Interviewer: The target is a bacterial mannosyl-glycoprotein endo-beta-N-acetylglucosamidase-like domain-containing protein.

Target sequence: MTKYILTISRMFAFVPFMAIPSTALIANIGSLNTAPVTSVVETVDELRQQKADAIDTYFRERSMPLHGTGMTFVLVAEKYGLDWRLLPAIGIRESSGGKAACGYNPFGWGSCKLSNFKSYEQAIESLGKNLGGANPNTARYYAGKSTMEKLYYYNGTVLPTYPDEVLAIMKKIETDMN

Starting minibinder: MTEEEKEKIIKIIKRLEKLIMRLWILLVEGNPSPEERAKIKRKIRRLAERRKFLIMMLMIDDFNE

Here is the predicted structure of the unmutated complex.
């Protein structure tokens, strides 16, 4: 029996920044005017915004309904330890960025019958939680798995080209950062 | 969904995975004709879509509560 091993060379392990790090307050003695200042917080916020802008640029340039959700994708990816490009690339591949969405489900799962999301943000949170391995009922497919393994279990068992197709979209999103 | 309903869904998913694997073995190790190969691939796709639908039910359960 042959076990399918996804190609390691197709792993694009862009590790998103962790959740906002604890702010380090440096208080100078003798001043009540000391404000919390940290260049780490400012740099993290700038990187998040660059990623969100790249995602939204991709959506907006293509007239995709998901435009404006870029920061939600970034924050959800950080929350669940995912590549920041993964979830938006799935939405692009599955529904052309929401053009073929079933209500607020842009991720191509099932029919409208399965989902009753009240916003794109809710759908993004749901997908991120599952692909991050935080749902015990689906964790065996996603917890501790590489991006390529996650894509295999998400739709690669139905469509063997799916992981490579999503990866190509992830690369296109990254080119919009500059 | 109740926990009992989730457990039933998980059992069905595992059965679908076994059926899909057996069909892949037929493609890889059997000598199906081109017509037989096409029929096996169509069945794999139908079963994989059913499996995906059931997994999706588990994935969105949190937001339906």
């Amino acid at each position: 029996m042959t076990k399918y091993i996804l190609t390691i060379s197709r792993m694009f392990a862009f590790v998103p920044f962790m959740a906002i790090p604890s702010t380090a307050l440096i208080a100078n003695i003798g001043s009540l005017n000391t404000a919390p200042v940290t260049s780490v917080v400012e740099t993290v916020d700038e990187l998040r915004q660059q990623k969100a802008d790249a995602i939204d640029t991709y959506f907006r340039e293509r007239s995709m309904p998901l435009h404006g959700t870029g920061m939600t994708f970034v924050l959800v990816a950080e929350k669940y330890g995912l590549d920041w490009r993964l979830l938006p690339a799935i939405g692009i591949r599955e529904s052309s960025g929401g053009k073929a969405a079933c209500g607020y489900n842009p991720f191509g799962w099932g029919s409208c019958k399965l989902s009753n999301f009240k916003s794109y943000e809710q759908a993004i949170e749901s997908l991120g939680k599952n692909l991050g391995g935080a749902n015990p009922n689906t964790a065996r497919y996603y917890a501790g798995k590489s991006t390529m393994e996650k894509l295999y279990y998400y739709n690669g068992t139905v469509l063997p080209t799916y992981p490579d197709e999503v990866l190509a979209i992830m690369k296109k999103i990254e080119t919009d950062m500059n | 969904m109740t926990e009992e309903e989730k457990e039933k869904i998980i059992k069905i998913i595992k059965r679908l995975e076994k059926l899909i694997m057996r069909l892949w073995i037929l493609l890889v190790e059997g000598n199906p004709s081109p017509e037989e190969r096409a029929k096996i691939k169509r069945k794999i796709r139908r079963l994989a879509e059913r499996r995906k639908f059931l997994i999706m039910m588990l994935m969105i359960d949190d937001f339906n509560e």

Designer: All structures and binding effects here are predictions from computer-generated interfaces, not measurements.

Interviewer: What happens when the binder takes lysine 6 to arginine, methionine 56 to isoleucine and methionine 59 to asparagine?

Designer: The predicted effect is negative, so we keep the starting design. On helix 2, Met56 lies against the target's Trp109 and Leu114, and Met59 against its Trp109, Leu127 and Asn130, while Lys6 on helix 1 only grazes the target. The variant has no reliable placement, but short, polar asparagine may suit Met59's largely hydrophobic surroundings poorly.

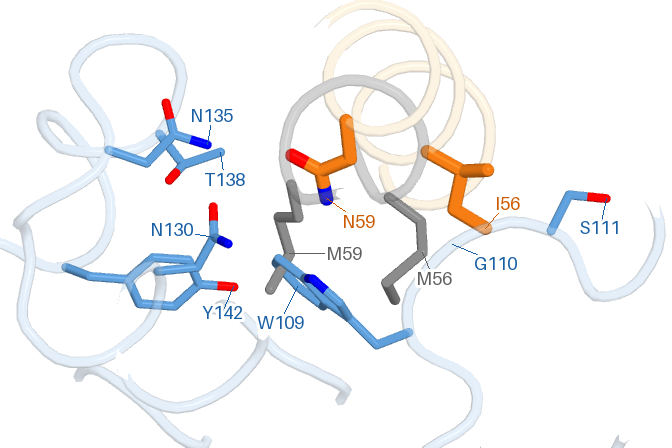
Methionine 59 to asparagine and methionine 56 to isoleucine near the target's Trp109 and Asn130, with old side chains gray, new ones orange and target residues blue. Dashes in these pictures mark polar contacts in a single prediction; the text counts only contacts that most of the models share.

Interviewer: And methionine 21 to isoleucine, leucine 58 to tyrosine and phenylalanine 63 to tyrosine?

Designer: This predicted effect is also negative. The binder's Leu58 rests on the target's Asn137, Phe63 on its Phe117, Gln122 and Ser126, and Met21 makes no lasting contact. The larger tyrosines might crowd the interface, but with the new placement uncertain, that is a guess.

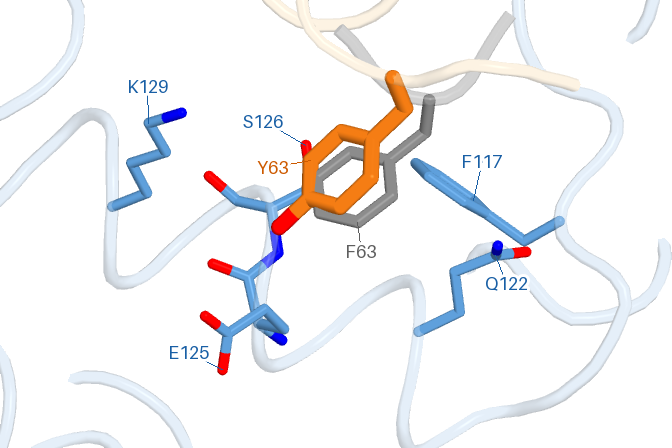
Phenylalanine 63 to tyrosine near the target's Phe117, Gln122 and Ser126.

Interviewer: What about methionine 56 to glutamine alone?

Designer: Its predicted effect is positive, and this becomes the working design. Gln56 gives up the target's Leu114, stays against Trp109 and adds a hydrogen bond to the Gly110 backbone. Glutamine offers similar reach with a polar tip, which probably suits that loop. Along helix 2, Glu49 and Lys52 take over from Ala48 against the target's Val158.

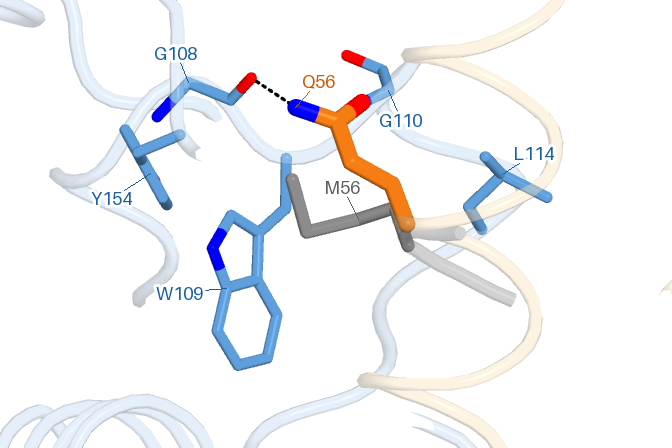
Methionine 56 to glutamine near the target's Trp109, Gly110 and Leu114.

Interviewer: How about lysine 14 to tyrosine, alanine 48 to phenylalanine and arginine 51 to glutamine?

Designer: The predicted effect is neutral, so none is kept. Tyr14 on helix 1 adds a hydrogen bond to the target's Arg140, and Phe48 on helix 2 settles against its Thr157, while Gln51 loses arginine's faint contacts. Extra contacts need not add up to a gain.

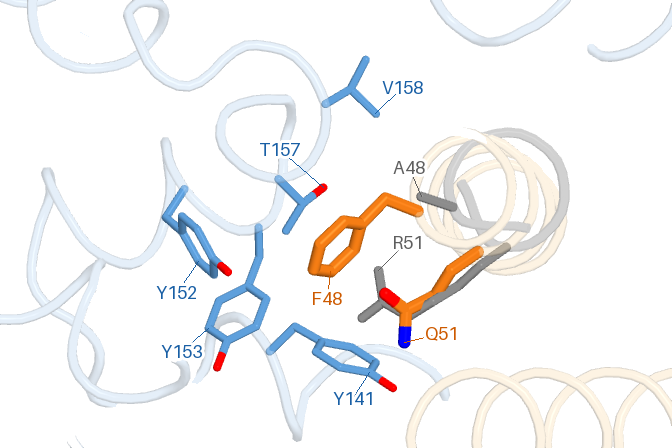
Alanine 48 to phenylalanine and arginine 51 to glutamine near the target's Tyr141 and Thr157.

Interviewer: Suppose lysine 14 to tyrosine and alanine 48 to phenylalanine come with tryptophan 24 to glutamate instead?

Designer: Then the predicted effect is positive, and all three join the working design. Tyr14 lies against the target's Arg140, removing a pairing of positive charges, and Phe48 covers its Thr157, which alanine hardly reached. Position 24 on helix 1 has no stable contact either way, so contacts don't explain the difference from the previous step.

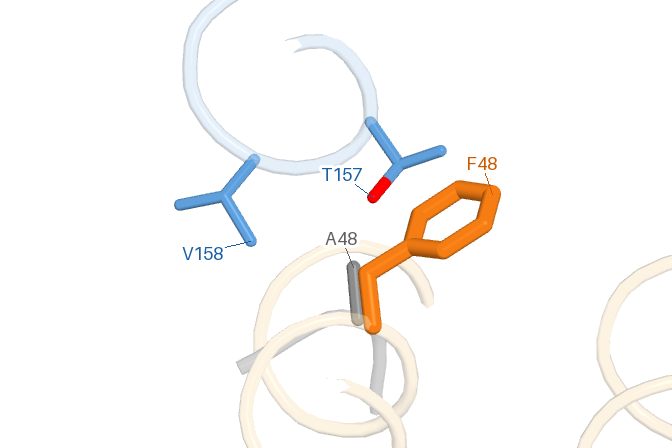
Alanine 48 to phenylalanine near the target's Thr157 and Val158.

Interviewer: What comes of isoleucine 13 to leucine, isoleucine 60 to glutamate and phenylalanine 63 to alanine?

Designer: Together they have a negative predicted effect. Position 13 remains marginal. Near the end of helix 2, Glu60 hydrogen-bonds to the target's Ser115 backbone but leaves Trp109, and Ala63 retains only its Phe117. The binder's Met59 also loses the target's Tyr142 and a backbone hydrogen bond to Asn130. One new polar contact may not repay the lost packing.

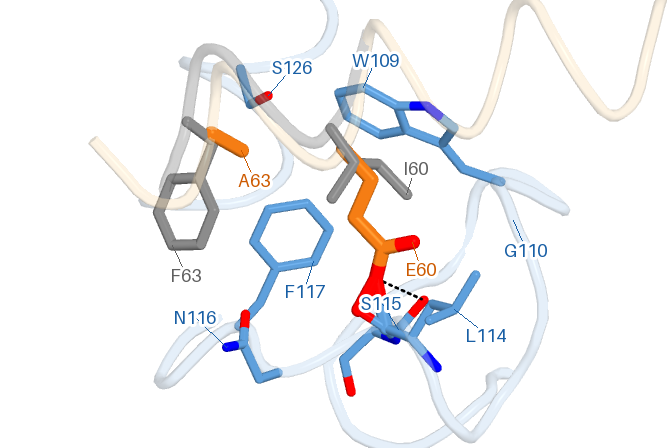
Isoleucine 60 to glutamate and phenylalanine 63 to alanine near the target's Trp109, Ser115 and Phe117.

Interviewer: And isoleucine 13 to leucine with glutamate 17 to aspartate and arginine 51 to glutamine?

Designer: The predicted effect is strongly positive, and all three carry forward. On helix 1, Leu13 now presses against the target's Tyr141. Asp17 keeps the salt bridge to Arg140 and the hydrogen bond to Tyr141, and also packs against that ring. The binder's Ile10 gains the target's Asn137, while Gln51 stays peripheral. The shorter acid may let the helix sit closer, though no replacement is isolated.

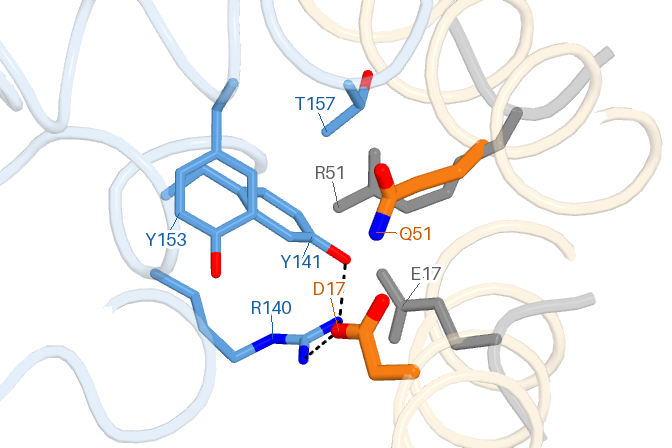
Glutamate 17 to aspartate and arginine 51 to glutamine near the target's Arg140, Tyr141 and Thr157.

Interviewer: What of isoleucine 10 to valine, leucine 16 to isoleucine and isoleucine 60 to glutamate?

Designer: That gives a negative predicted effect. Smaller Val10 only brushes the target's Asn137, and position 16 stays off the interface. Glu60 again leaves the target's Trp109, while neighboring Met59 loses its Tyr142, Tyr154 and the Asn130 hydrogen bond. A charge here may unsettle this hydrophobic cluster.

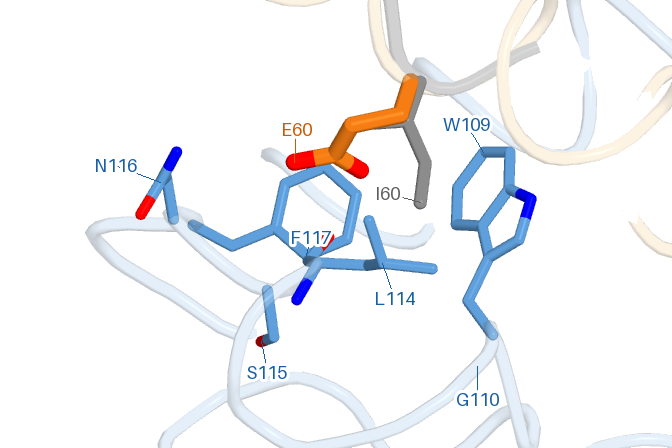
Isoleucine 60 to glutamate near the target's Trp109 and Leu114.

Interviewer: How do lysine 11 to glutamate, proline 34 to lysine and isoleucine 44 to leucine fare?

Designer: They are neutral in predicted effect, and the working design stands. These positions, spread over both helices, make no persistent target contact before or after, which probably explains the tolerance.

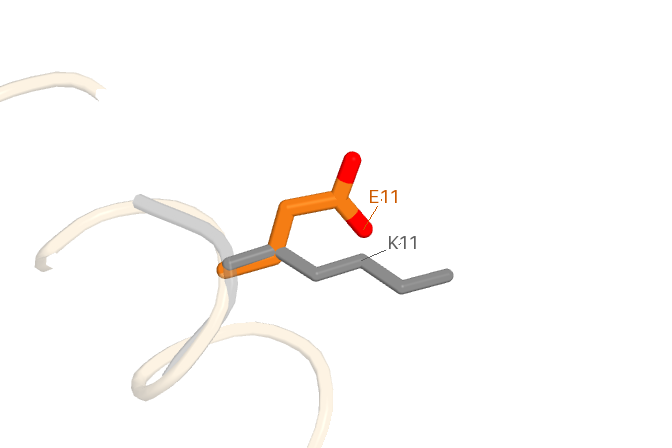
Lysine 11 to glutamate, with no target residue close enough to draw.

Interviewer: And isoleucine 9 to threonine, isoleucine 44 to leucine and phenylalanine 63 to alanine?

Designer: Again the predicted effect is neutral. Positions 9 and 44 are off the interface. Ala63 touches the target's Phe117 but drops Gln122 and Ser126, and the binder's Met59 loses its backbone hydrogen bond. The ring seems dispensable, pointing to Glu60 as the likelier problem when they were paired.

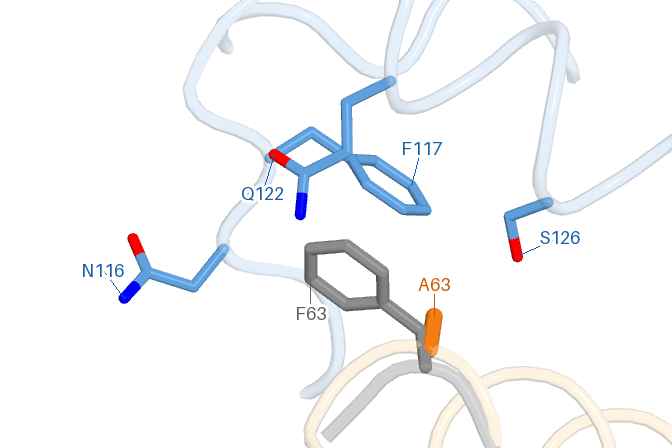
Phenylalanine 63 to alanine near the target's Phe117, Gln122 and Ser126.

Interviewer: What follows from isoleucine 20 to glycine, methionine 21 to tyrosine and phenylalanine 48 to glutamine?

Designer: A strongly negative predicted effect. Gln48 still meets the target's Thr157, and positions 20 and 21 have no regular contact, but the binder's Asp17 stops packing against the target's Tyr141. Glycine may loosen helix 1, and glutamine offers less nonpolar surface than phenylalanine.

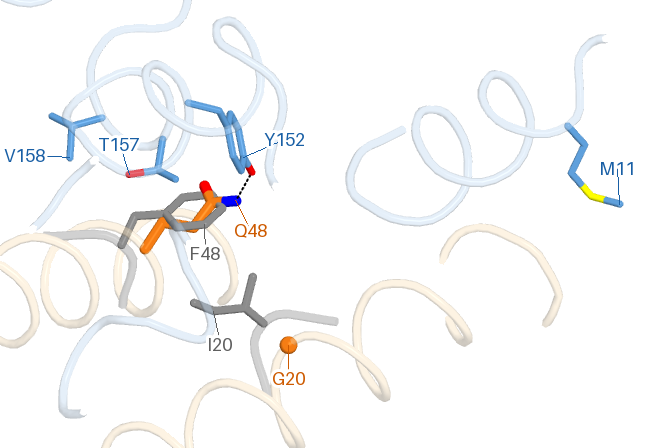
Phenylalanine 48 to glutamine and isoleucine 20 to glycine, with the target's Met11, Tyr152 and Thr157.

Interviewer: What about lysine 41 to histidine, phenylalanine 48 to valine and glutamine 51 to methionine?

Designer: Here too the predicted effect is strongly negative. Position 41 stays clear, while Val48 and Met51 both contact the target's Thr157, and Val48 adds Val158. Yet the binder's Asp17 loses its hydrogen bond and packing with the target's Tyr141. Changes on helix 2 may thus disturb helix 1.

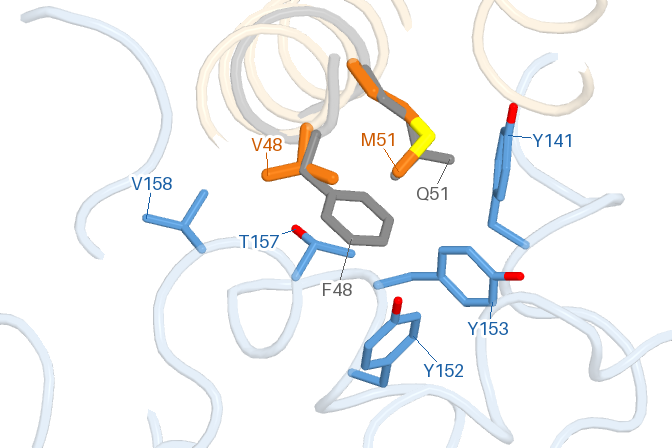
Phenylalanine 48 to valine and glutamine 51 to methionine near the target's Tyr141, Thr157 and Val158.

Interviewer: And isoleucine 25 to alanine by itself?

Designer: The predicted effect is negligible, so Ile25 stays. Neither side chain at this helix 1 position engages the target. The binder's distant Asp62 stops packing against the target's Lys129, at no apparent cost.

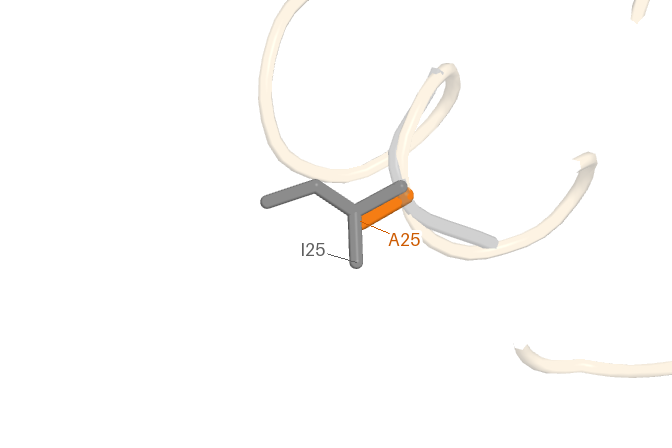
Isoleucine 25 to alanine, with no target residue near enough to show.

Interviewer: How about isoleucine 10 to leucine, glutamate 24 to tryptophan and glutamine 51 to threonine?

Designer: For that set, the predicted effect is strongly negative. Leu10 scarcely reaches the target's Asn137, Trp24 loses a glancing contact with its Tyr152, and Thr51 withdraws from Tyr141, Tyr153 and Thr157. These modest losses don't fully explain so large a drop.

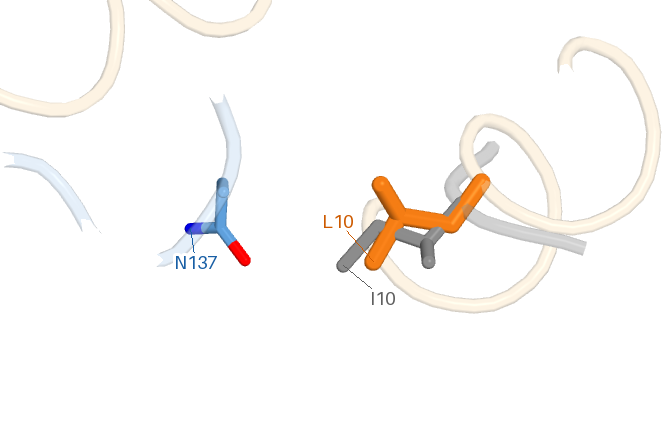
Isoleucine 10 to leucine beside the target's Asn137.

Interviewer: And valine 28 to alanine, phenylalanine 48 to leucine and glutamine 51 to glutamate?

Designer: The predicted effect is sharply negative. Position 28 is off the interface, Leu48 keeps the target's Thr157, and Glu51 only skims it. Once more the binder's Asp17 loses both interactions with the target's Tyr141. Each replacement of Phe48 has weakened that pairing, suggesting the ring helps position the binder, though it never changes alone.

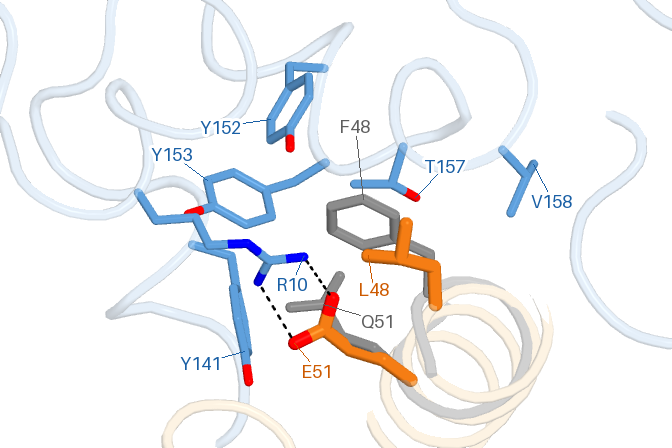
Phenylalanine 48 to leucine and glutamine 51 to glutamate near the target's Tyr141 and Thr157.

Interviewer: What happens with isoleucine 10 to glutamine, arginine 37 to histidine and isoleucine 60 to arginine?

Designer: Their predicted effect is negative. Gln10 trades packing on the target's Asn137 for a hydrogen bond to its backbone, and position 37 stays clear. Arg60, like glutamate, keeps the target's Leu114 but loses Trp109, so either charge seems a poor substitute for isoleucine.

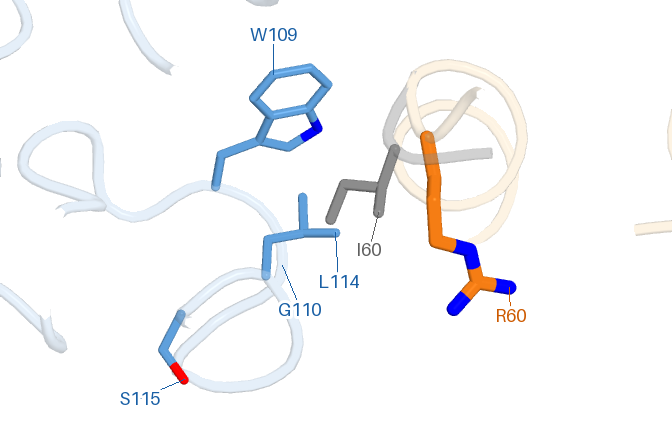
Isoleucine 60 to arginine near the target's Trp109 and Leu114.

Interviewer: And tyrosine 14 to glutamate, glutamate 49 to arginine and phenylalanine 63 to alanine?

Designer: The predicted effect is neutral, so none is adopted. Glu14 hardly meets the target's Arg140 despite the opposite charge, and Arg49 keeps its Val158, probably through the side chain's nonpolar stem. Ala63 again holds only the target's Phe117, and the binder's Met59 loses its backbone hydrogen bond.

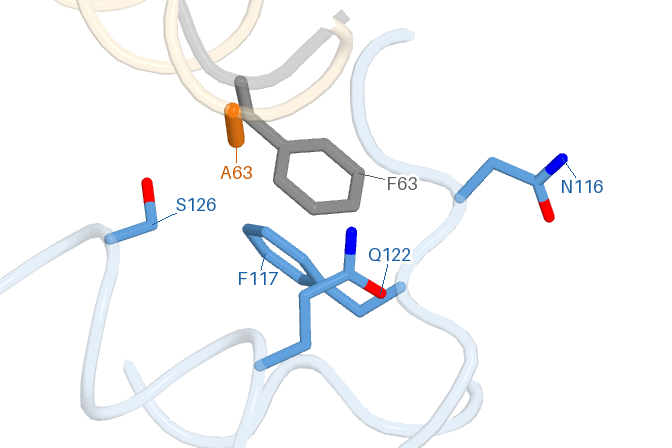
Phenylalanine 63 to alanine beside the target's Phe117, Gln122 and Ser126.

Interviewer: Which design is best overall?

Designer: The one carrying Leu13, Tyr14, Asp17, Glu24, Phe48, Gln51 and Gln56. Its predicted binding is far better than the starting design's, with a confidently modelled interface.

Final sequence: MTEEEKEKIIKILYRLDKLIMRLEILLVEGNPSPEERAKIKRKIRRLFERQKFLIQMLMIDDFNE

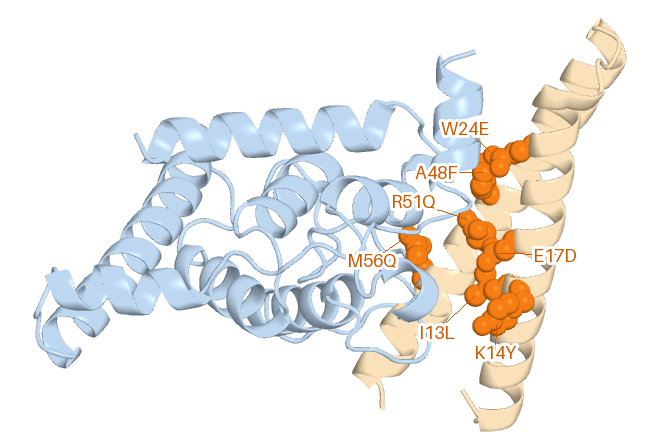
The final complex, with the target pale blue, the binder pale orange and changed side chains as orange spheres.

Interviewer: What does this target want from a binder?

Designer: On helix 1, the predictions favor Asp17 engaging the target's Arg140 and Tyr141, supported by hydrophobic Leu13 against Tyr141 and Ile10 against Asn137. On helix 2, they favor aromatic Phe48 over the target's Thr157, neutral, polar Gln51 nearby, and hydrophobic Met59 and Ile60 against its Trp109. Gln56, with its amide reaching the target's Gly110 backbone, is the only gain shown by a single replacement.

The binder's positions 14, 49 and 63 appear more forgiving. The predictions argue against a charge at 60, a smaller side chain in place of Phe48, and changes that pull Asp17 from the target's Tyr141, though these lessons come from grouped replacements.